Mutating a minibinder against HypA

The target is the hydrogenase maturation factor HypA from Chlorobiaceae.

Target sequence: MHEMSIAMSVVEAVVDKAREEGGGKITGIDLVVGRLAGVEVESLKFCFGAAARGTLAEGAELVIEEPEGRGRCEACGAEFPVTSFYAKCSACGQFRVKIESGRELAVRSFTIE

Starting binder sequence: QKKKKTIKFNFDLSGGPMATIFKSKDPLKVYRRRLRIFKRVYKELKKSYSKKTVKAIKDDMESFKRTFKEEKKKYGLQ

The two are predicted to dock like this:
Amino acid sequence: MHEMSIAMSVVEAVVDKAREEGGGKITGIDLVVGRLAGVEVESLKFCFGAAARGTLAEGAELVIEEPEGRGRCEACGAEFPVTSFYAKCSACGQFRVKIESGRELAVRSFTIE
Amino acid sequence: QKKKKTIKFNFDLSGGPMATIFKSKDPLKVYRRRLRIFKRVYKELKKSYSKKTVKAIKDDMESFKRTFKEEKKKYGLQ
């Protein structure tokens, strides 16, 4: 389960940045976790609570965007949502799909009060 | 109304936990802190939760310890 490690990285990153910005209580964190990133969002939320305890980020609300996997067929050019790295083109049936998005894993922004 | 300040950050996490440790000012300090949190969570879950969940946290902790030992030689932290 990598969610605990990810949660700790999130807390460290936002706390370090908040201190550089003059401090303050971190009350909200905006994450992007693509649907192909291999991260279970509910597990990540639980692990964040544990990781944030005793820090400036304790109790912060996580707002998580979960972009769909999207692919583009190299044979016919169709674009469509995908749920795996080895996708069949929904338009022409060939396995020539390039993954265009869905692998995002990042902290976009956070809020200090 | 309370004042809010939103910090745009765009901090990439896709490099994994070792990348975030070794980009820090003090990787050993970060390692020790993370290990302490792992141990705390493991101890608390062991009291209350399913053996499967407890095992998952323990396995993640052991993998984290092993991977750090392997990677610190690469980053010159002996």
């Amino acid at each position: 389960m990598h969610e605990m490690s990810i949660a700790m990285s999130v807390v460290e990153a936002v706390v370090d940045k908040a201190r550089e910005e003059g401090g303050g209580k971190i009350t909200g964190i905006d994450l992007v976790v693509g649907r192909l990133a291999g991260v279970e969002v509910e597990s990540l939320k639980f692990c964040f609570g544990a990781a944030a305890r005793g820090t400036l980020a304790e109790g912060a609300e996580l707002v998580i965007e979960e972009p769909e996997g999207r692919g583009r067929c190299e044979a016919c050019g169709a674009e469509f949502p995908v749920t795996s790295f080895y996708a069949k083109c929904s338009a022409c049936g060939q396995f020539r799909v390039k993954i265009e998005s869905g692998r995002e894993l990042a902290v976009r922004s956070f809020t200090i009060e | 109304q309370k004042k809010k300040k939103t910090i745009k950050f765009n901090f990439d996490l896709s490099g994994g936990p070792m990348a975030t440790i070794f980009k820090s000012k003090d990787p050993l300090k970060v390692y020790r802190r993370r290990l302490r949190i792992f141990k705390r969570v493991y101890k608390e879950l062991k009291k209350s939760y399913s053996k499967k969940t407890v095992k998952a946290i323990k396995d993640d902790m052991e993998s984290f310890k092993r991977t750090f030992k392997e990677e610190k030689k690469k980053y010159g932290l002996q």

All structures and binding outcomes described here are computed predictions, and none comes from an assay.

1. I7L/N10F/D12K is predicted to bind worse than the starting design, which remains the running best. In the binder's first strand, Leu7 keeps to target Glu21 and Phe110 but loses Lys17. In the second, Phe10 meets target Ala106 but gives up the backbone hydrogen bonds to Val107 and Arg108, so weakened strand pairing is a plausible cause.

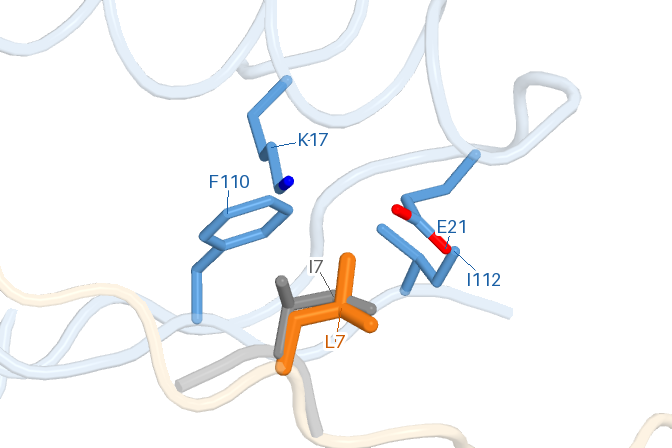
I7L beside target Lys17, Glu21, Phe110 and Ile112, with the old side chain gray, the new one orange and target residues blue. Only one of the repeated predictions is pictured each time, with dashes for its possible hydrogen bonds; the text counts only contacts that most of the models share.

2. P17S/R33H/V41L has a negative predicted effect. Ser17, in the binder's first helix, loses proline's packing against target Ser5. In the second helix, the shorter, mostly neutral His33 drops the salt bridge to target Glu12, and Leu41 only grazes target Met4, offering little in return.

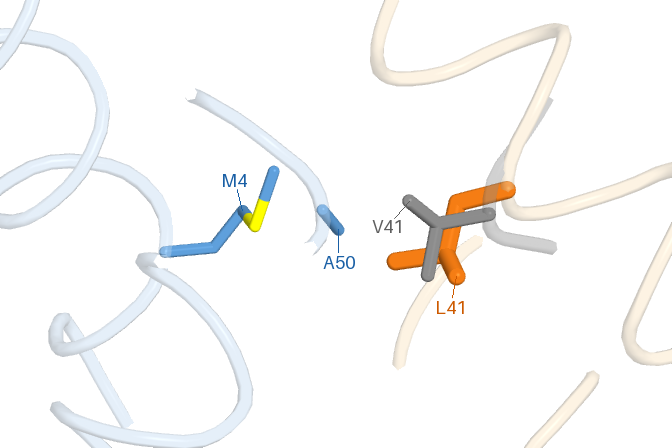
V41L beside target Met4 and Ala50.

3. F9Y/P17A leaves predicted binding about the same and is not kept. Between the binder's strands, Tyr9 gains a hydrogen bond to the backbone of target Ala13 but loses Val14 and Val107, perhaps an even trade. The small Ala17 scarcely reaches target Ser5.

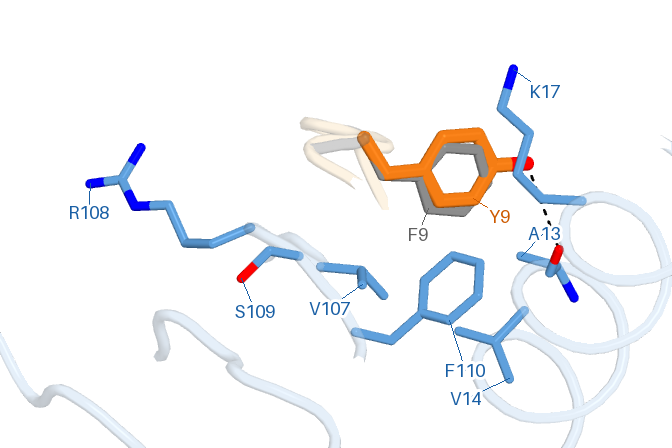
F9Y among target Ala13, Val14, Lys17, Val107 and Phe110.

4. With K5V/I57S/D60Y, the design is predicted to bind worse. The pose shifts, and Val5 in the first strand exchanges a salt bridge to target Glu21 for nonpolar contacts, its backbone now pairing with target Phe110 instead of Ile112. In the third helix, Tyr60 reaches target Met1 and Ser5, while Ser57 stays off the interface. The rearrangement obscures each mutation's share.

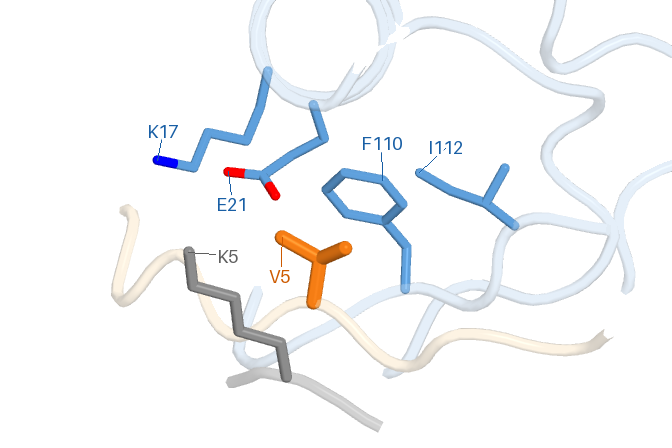
K5V near target Lys17, Glu21, Phe110 and Ile112, with the old binder laid onto the new pose.

5. The predicted effect of F11H/T20I is neutral, so the running best stands. His11, in the second strand, lies against target Ala13 as phenylalanine does, suggesting that another flat ring can serve. Ile20 lacks the hydroxyl that bonds to target Ser9, at no evident net cost.

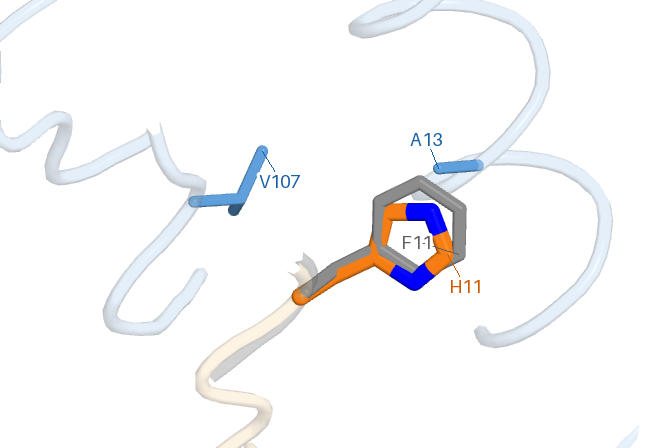
F11H beside target Ala13 and Val107.

6. I7N/F11L is predicted to bind worse. Both strand positions keep their backbone hydrogen bonds, but polar Asn7 loses target Lys17 and Glu21, and Leu11 loses target Ala13. Binder Leu13 also slips from target Ser9 and Ala106. Strand pairing seems to need side-chain packing to support it.

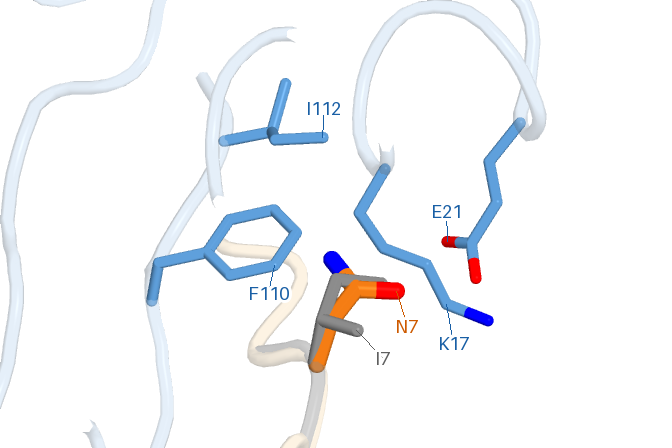
I7N beside target Lys17, Glu21, Phe110 and Ile112.

7. K4R/E44Q makes little predicted difference and is set aside. Near the binder's amino terminus, Arg4 gains a salt bridge to target Glu113 and leaves Thr111. In the second helix, Gln44 reduces the salt bridge with target Arg53 to a hydrogen bond. Gain and loss may cancel.

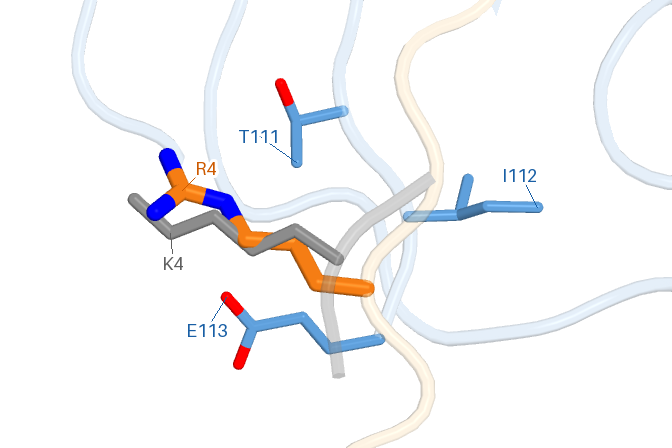
K4R beside target Thr111, Ile112 and Glu113.

8. T6V/I37R/E44D is predicted to bind about as well as the running best, which stays. In the second helix, Arg37 trades packing against target Met8 for a salt bridge to Glu12, while Asp44 preserves the charge pair with target Arg53. Val6, like threonine, remains at the fringe of the interface.

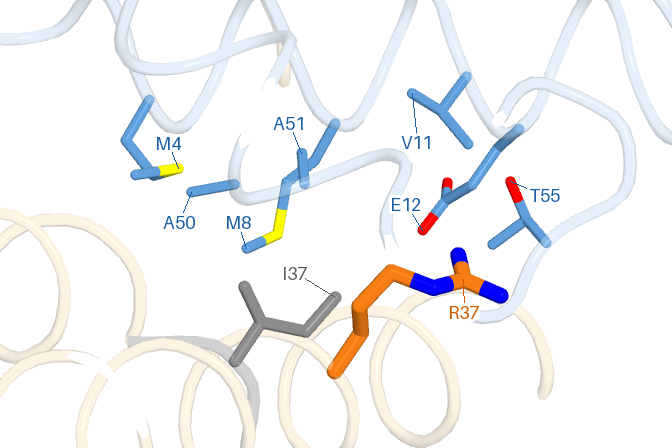
I37R among target Met8, Glu12, Ala50 and Ala51.

9. K2Y/I37V has a neutral predicted effect and is dropped. Val37, a carbon smaller than isoleucine, still rests against target Met8. Binder position 2 only brushes target Glu113 with either side chain.

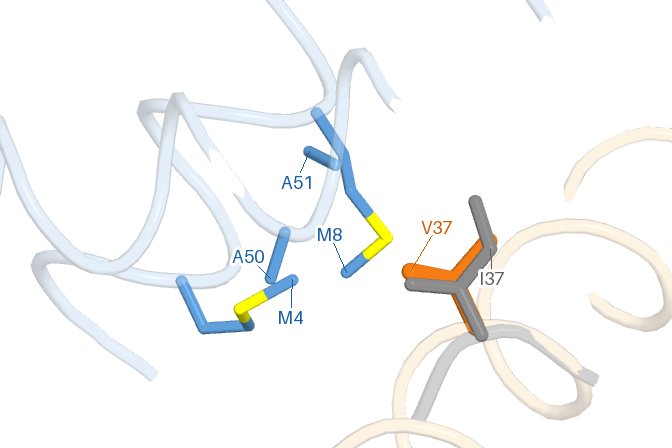
I37V among target Met4, Met8, Ala50 and Ala51.

10. K8L/P17Q leaves predicted binding essentially unchanged and is not kept. Leu8, in the first strand, makes as little contact with target Arg108 and Ser109 as lysine does, and Gln17 takes over proline's contact with target Ser5.

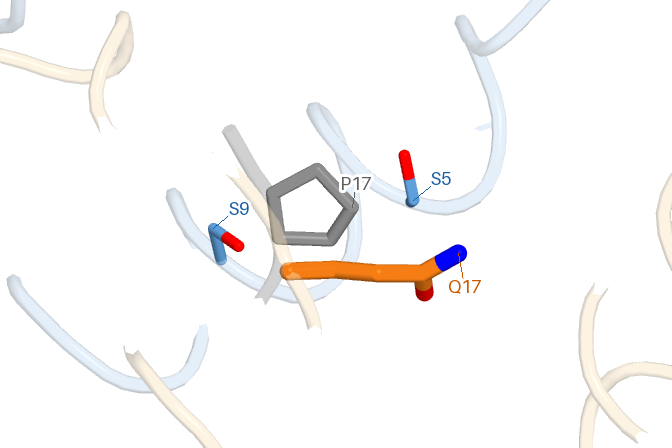
P17Q beside target Ser5 and Ser9.

11. For D12L/D60E the predicted effect is neutral, and the starting design stays. Leu12 remains peripheral. Glu60, one methylene longer than aspartate, now lies against target His2 and Met4 and hydrogen bonds to Ser5 and to the backbone of Met4 and Ser5. A carboxylate suits the start of a helix, yet these contacts bring no net predicted gain here.

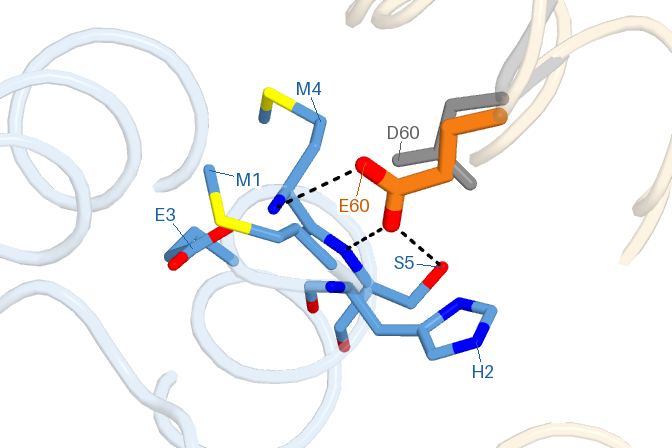
D60E beside target His2, Met4 and Ser5.

12. K5R/D12Y/S14F is predicted to bind much as before and is set aside. Arg5 replaces the salt bridge to target Glu21 with hydrogen bonds to the backbone of Glu21 and Gly23. Tyr12 picks up target Ala106 as binder Leu13 loses it, and Phe14 finds no lasting partner. Contacts seem mostly to be redistributed.

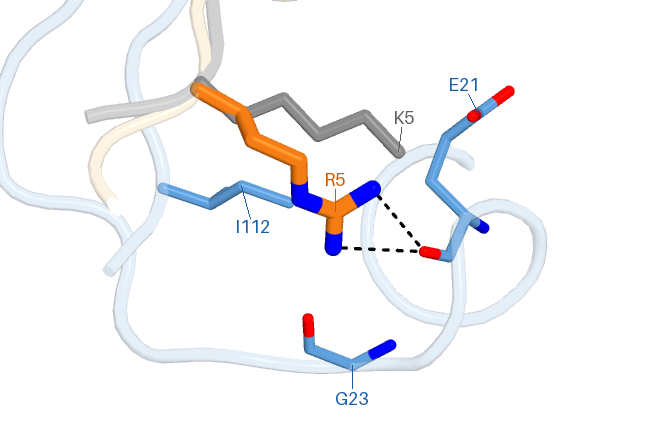
K5R beside target Glu21, Gly23 and Ile112.

13. K8P/D60E is predicted to bind better and becomes the running best. Glu60 engages target His2, Met4 and Ser5 just as in trial 11, so those contacts alone do not explain the gain. Pro8 hardly meets target Arg108 and Ser109, but it may stiffen the binder's strand in a shape suited to pairing. Neither mutation is tested alone.

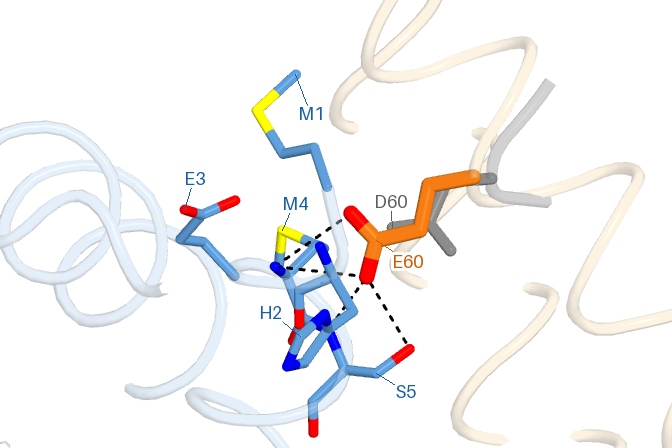
D60E near target Met1, His2, Met4 and Ser5.

14. The predicted effect of F9L/R34M/I37T is positive, and all three are carried forward. Leu9 keeps phenylalanine's place among target Ala13, Val14, Lys17, Val107 and Phe110. In the second helix, Met34 still lies against target Met8 and Glu12, though without arginine's salt bridge to Glu12 or hydrogen bond to Ser9. Thr37 adds target Ala51, and binder Val30 and Val41 gain contacts, so smaller side chains may let this helix settle closer.

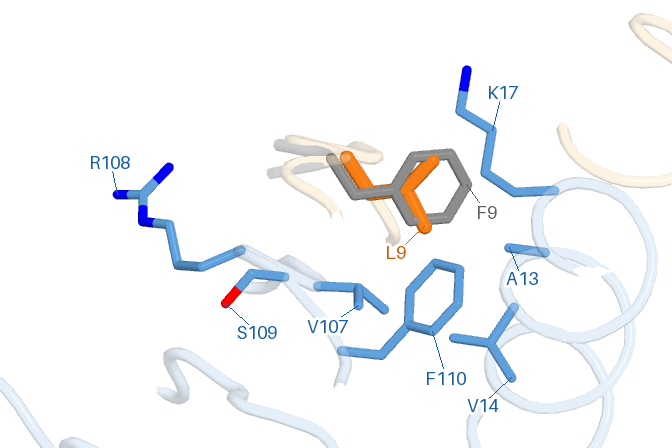
F9L among target Ala13, Val14, Lys17, Val107 and Phe110.

15. L9F/T37I is predicted to bind worse. Both restored residues touch the same target residues as those they replace, so the contacts explain little, although binder Ile57 loses target Met1. Because Met34 remains, the comparison suggests that Leu9, Thr37 or both contribute to the previous gain.

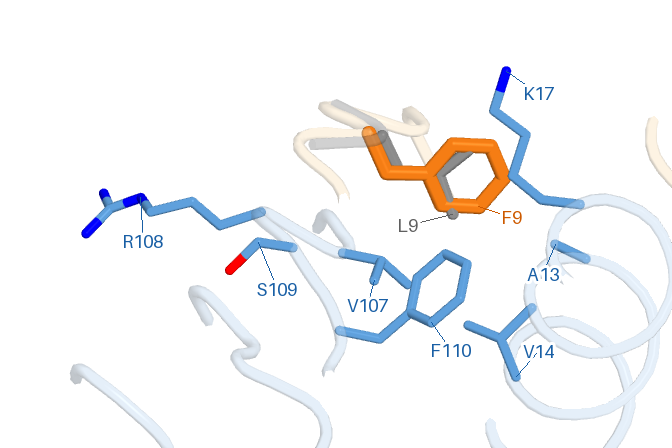
L9F among target Ala13, Val14, Lys17, Val107 and Phe110.

16. L9T/N10Q/K25N has a strongly negative predicted effect. Thr9 keeps target Val107 and Phe110 but no longer reaches Ala13, Val14 and Lys17 on the target helix. Gln10 retains its backbone bonds and Asn25 lies off the interface, so an underfilled hydrophobic site at binder position 9 is the likeliest cause.

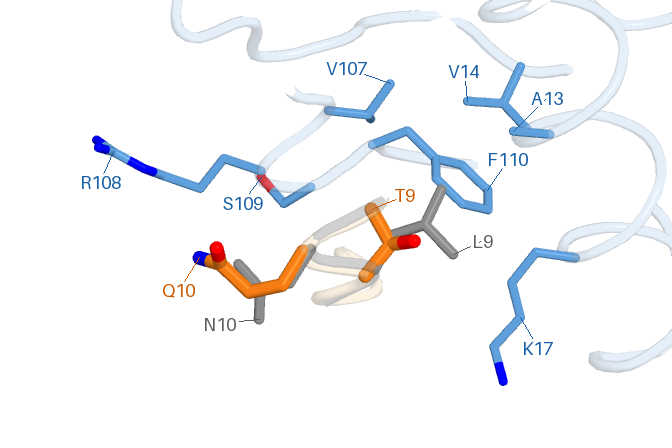
L9T/N10Q among target Ala13, Val14, Lys17, Val107, Arg108 and Phe110.

17. With L45W/S63E, the design is predicted to bind better and becomes the running best. Where leucine meets only target Phe46, the broad ring of Trp45 in the second helix spans target Met4, Phe46 and Ala50. Covering this nonpolar patch probably helps, though Glu63 in the third helix, just brushing target His2, may also contribute.

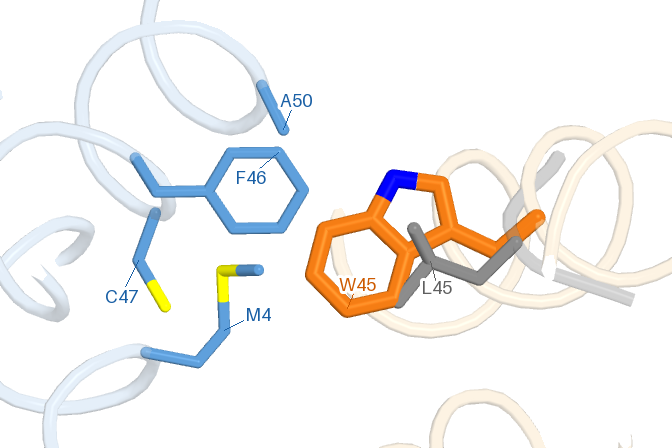
L45W among target Met4, Phe46, Cys47 and Ala50.

18. F11K/Y49P/E63Q is predicted to bind worse. Lys11 keeps its backbone bond to target Val107 but loses Ala13, as leucine does in trial 6. In a binder loop, Pro49 gives up tyrosine's contact with target Phe46, while Gln63 leaves target His2. Losing the aromatic rings is a plausible cause.

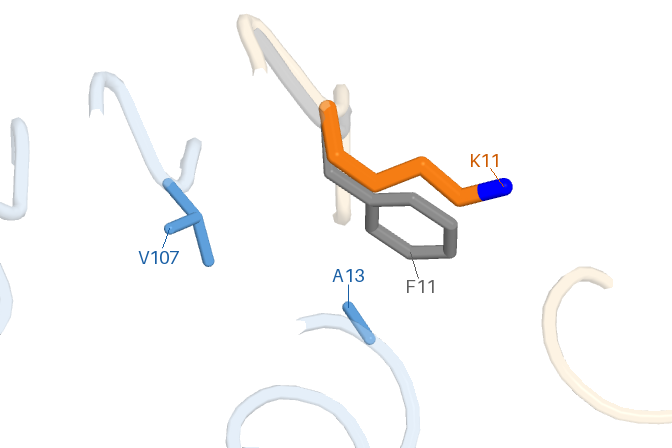
F11K beside target Ala13 and Val107.

19. For T37Y/E63S the predicted effect is negative. Tyr37 adds packing against target Val11 and Glu12 and a hydrogen bond to the latter. However, binder Phe38 loses target Met4, and binder Arg40 loses its bond to the backbone of target Ala50. The bulky ring may unseat its neighbors, though the removal of Glu63, shared with trial 18, could also matter.

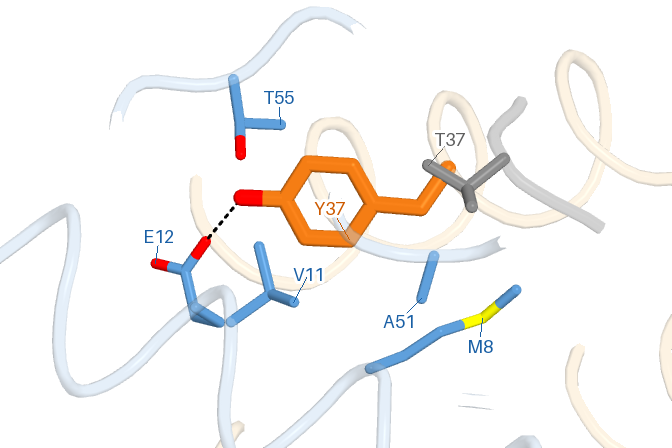
T37Y among target Met8, Val11, Glu12, Ala51 and Thr55.

The best design overall comes from trial 17. It carries K8P/F9L/R34M/I37T/L45W/D60E/S63E and is predicted to bind far better than the start, with a confidently modelled interface.

Final binder sequence: QKKKKTIPLNFDLSGGPMATIFKSKDPLKVYRRMLRTFKRVYKEWKKSYSKKTVKAIKDEMEEFKRTFKEEKKKYGLQ

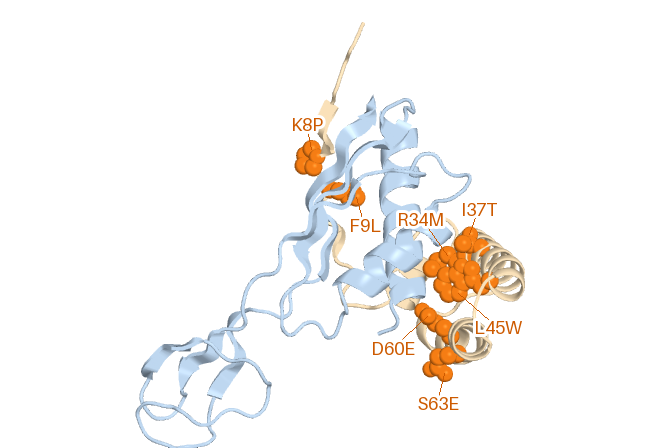
The final complex, with the target pale blue, the binder pale orange and side chains that differ from the start as orange spheres.

The predictions favor a binder whose backbone, at positions 5, 7, 9, 10, 11 and 13, pairs with the target strand from Leu105 to Ile112, while its side chains reach the neighboring target helix. This calls for isoleucine at 7, a sizeable hydrophobic residue such as leucine at 9, and a flat ring at 11, with Leu13 extending the packing and Pro8 possibly stiffening the strand.

On the binder's helices, the favored combination sets Met34, a compact Thr37 and Phe38 against target Met8, and a large aromatic at 45 over target Met4, Phe46 and Ala50, supported by binder Tyr49 in the following loop. Binder Arg33 and Glu44 form salt bridges with target Glu12 and Arg53, and binder Glu60 bonds to the start of the target's first helix, with binder Glu63 nearby.

The predictions disfavor designs with small polar residues at binder positions 7 or 9, leucine or lysine at 11, tyrosine at 37, or disrupted strand pairing. Each of these appears alongside other mutations, so its individual cost remains an inference.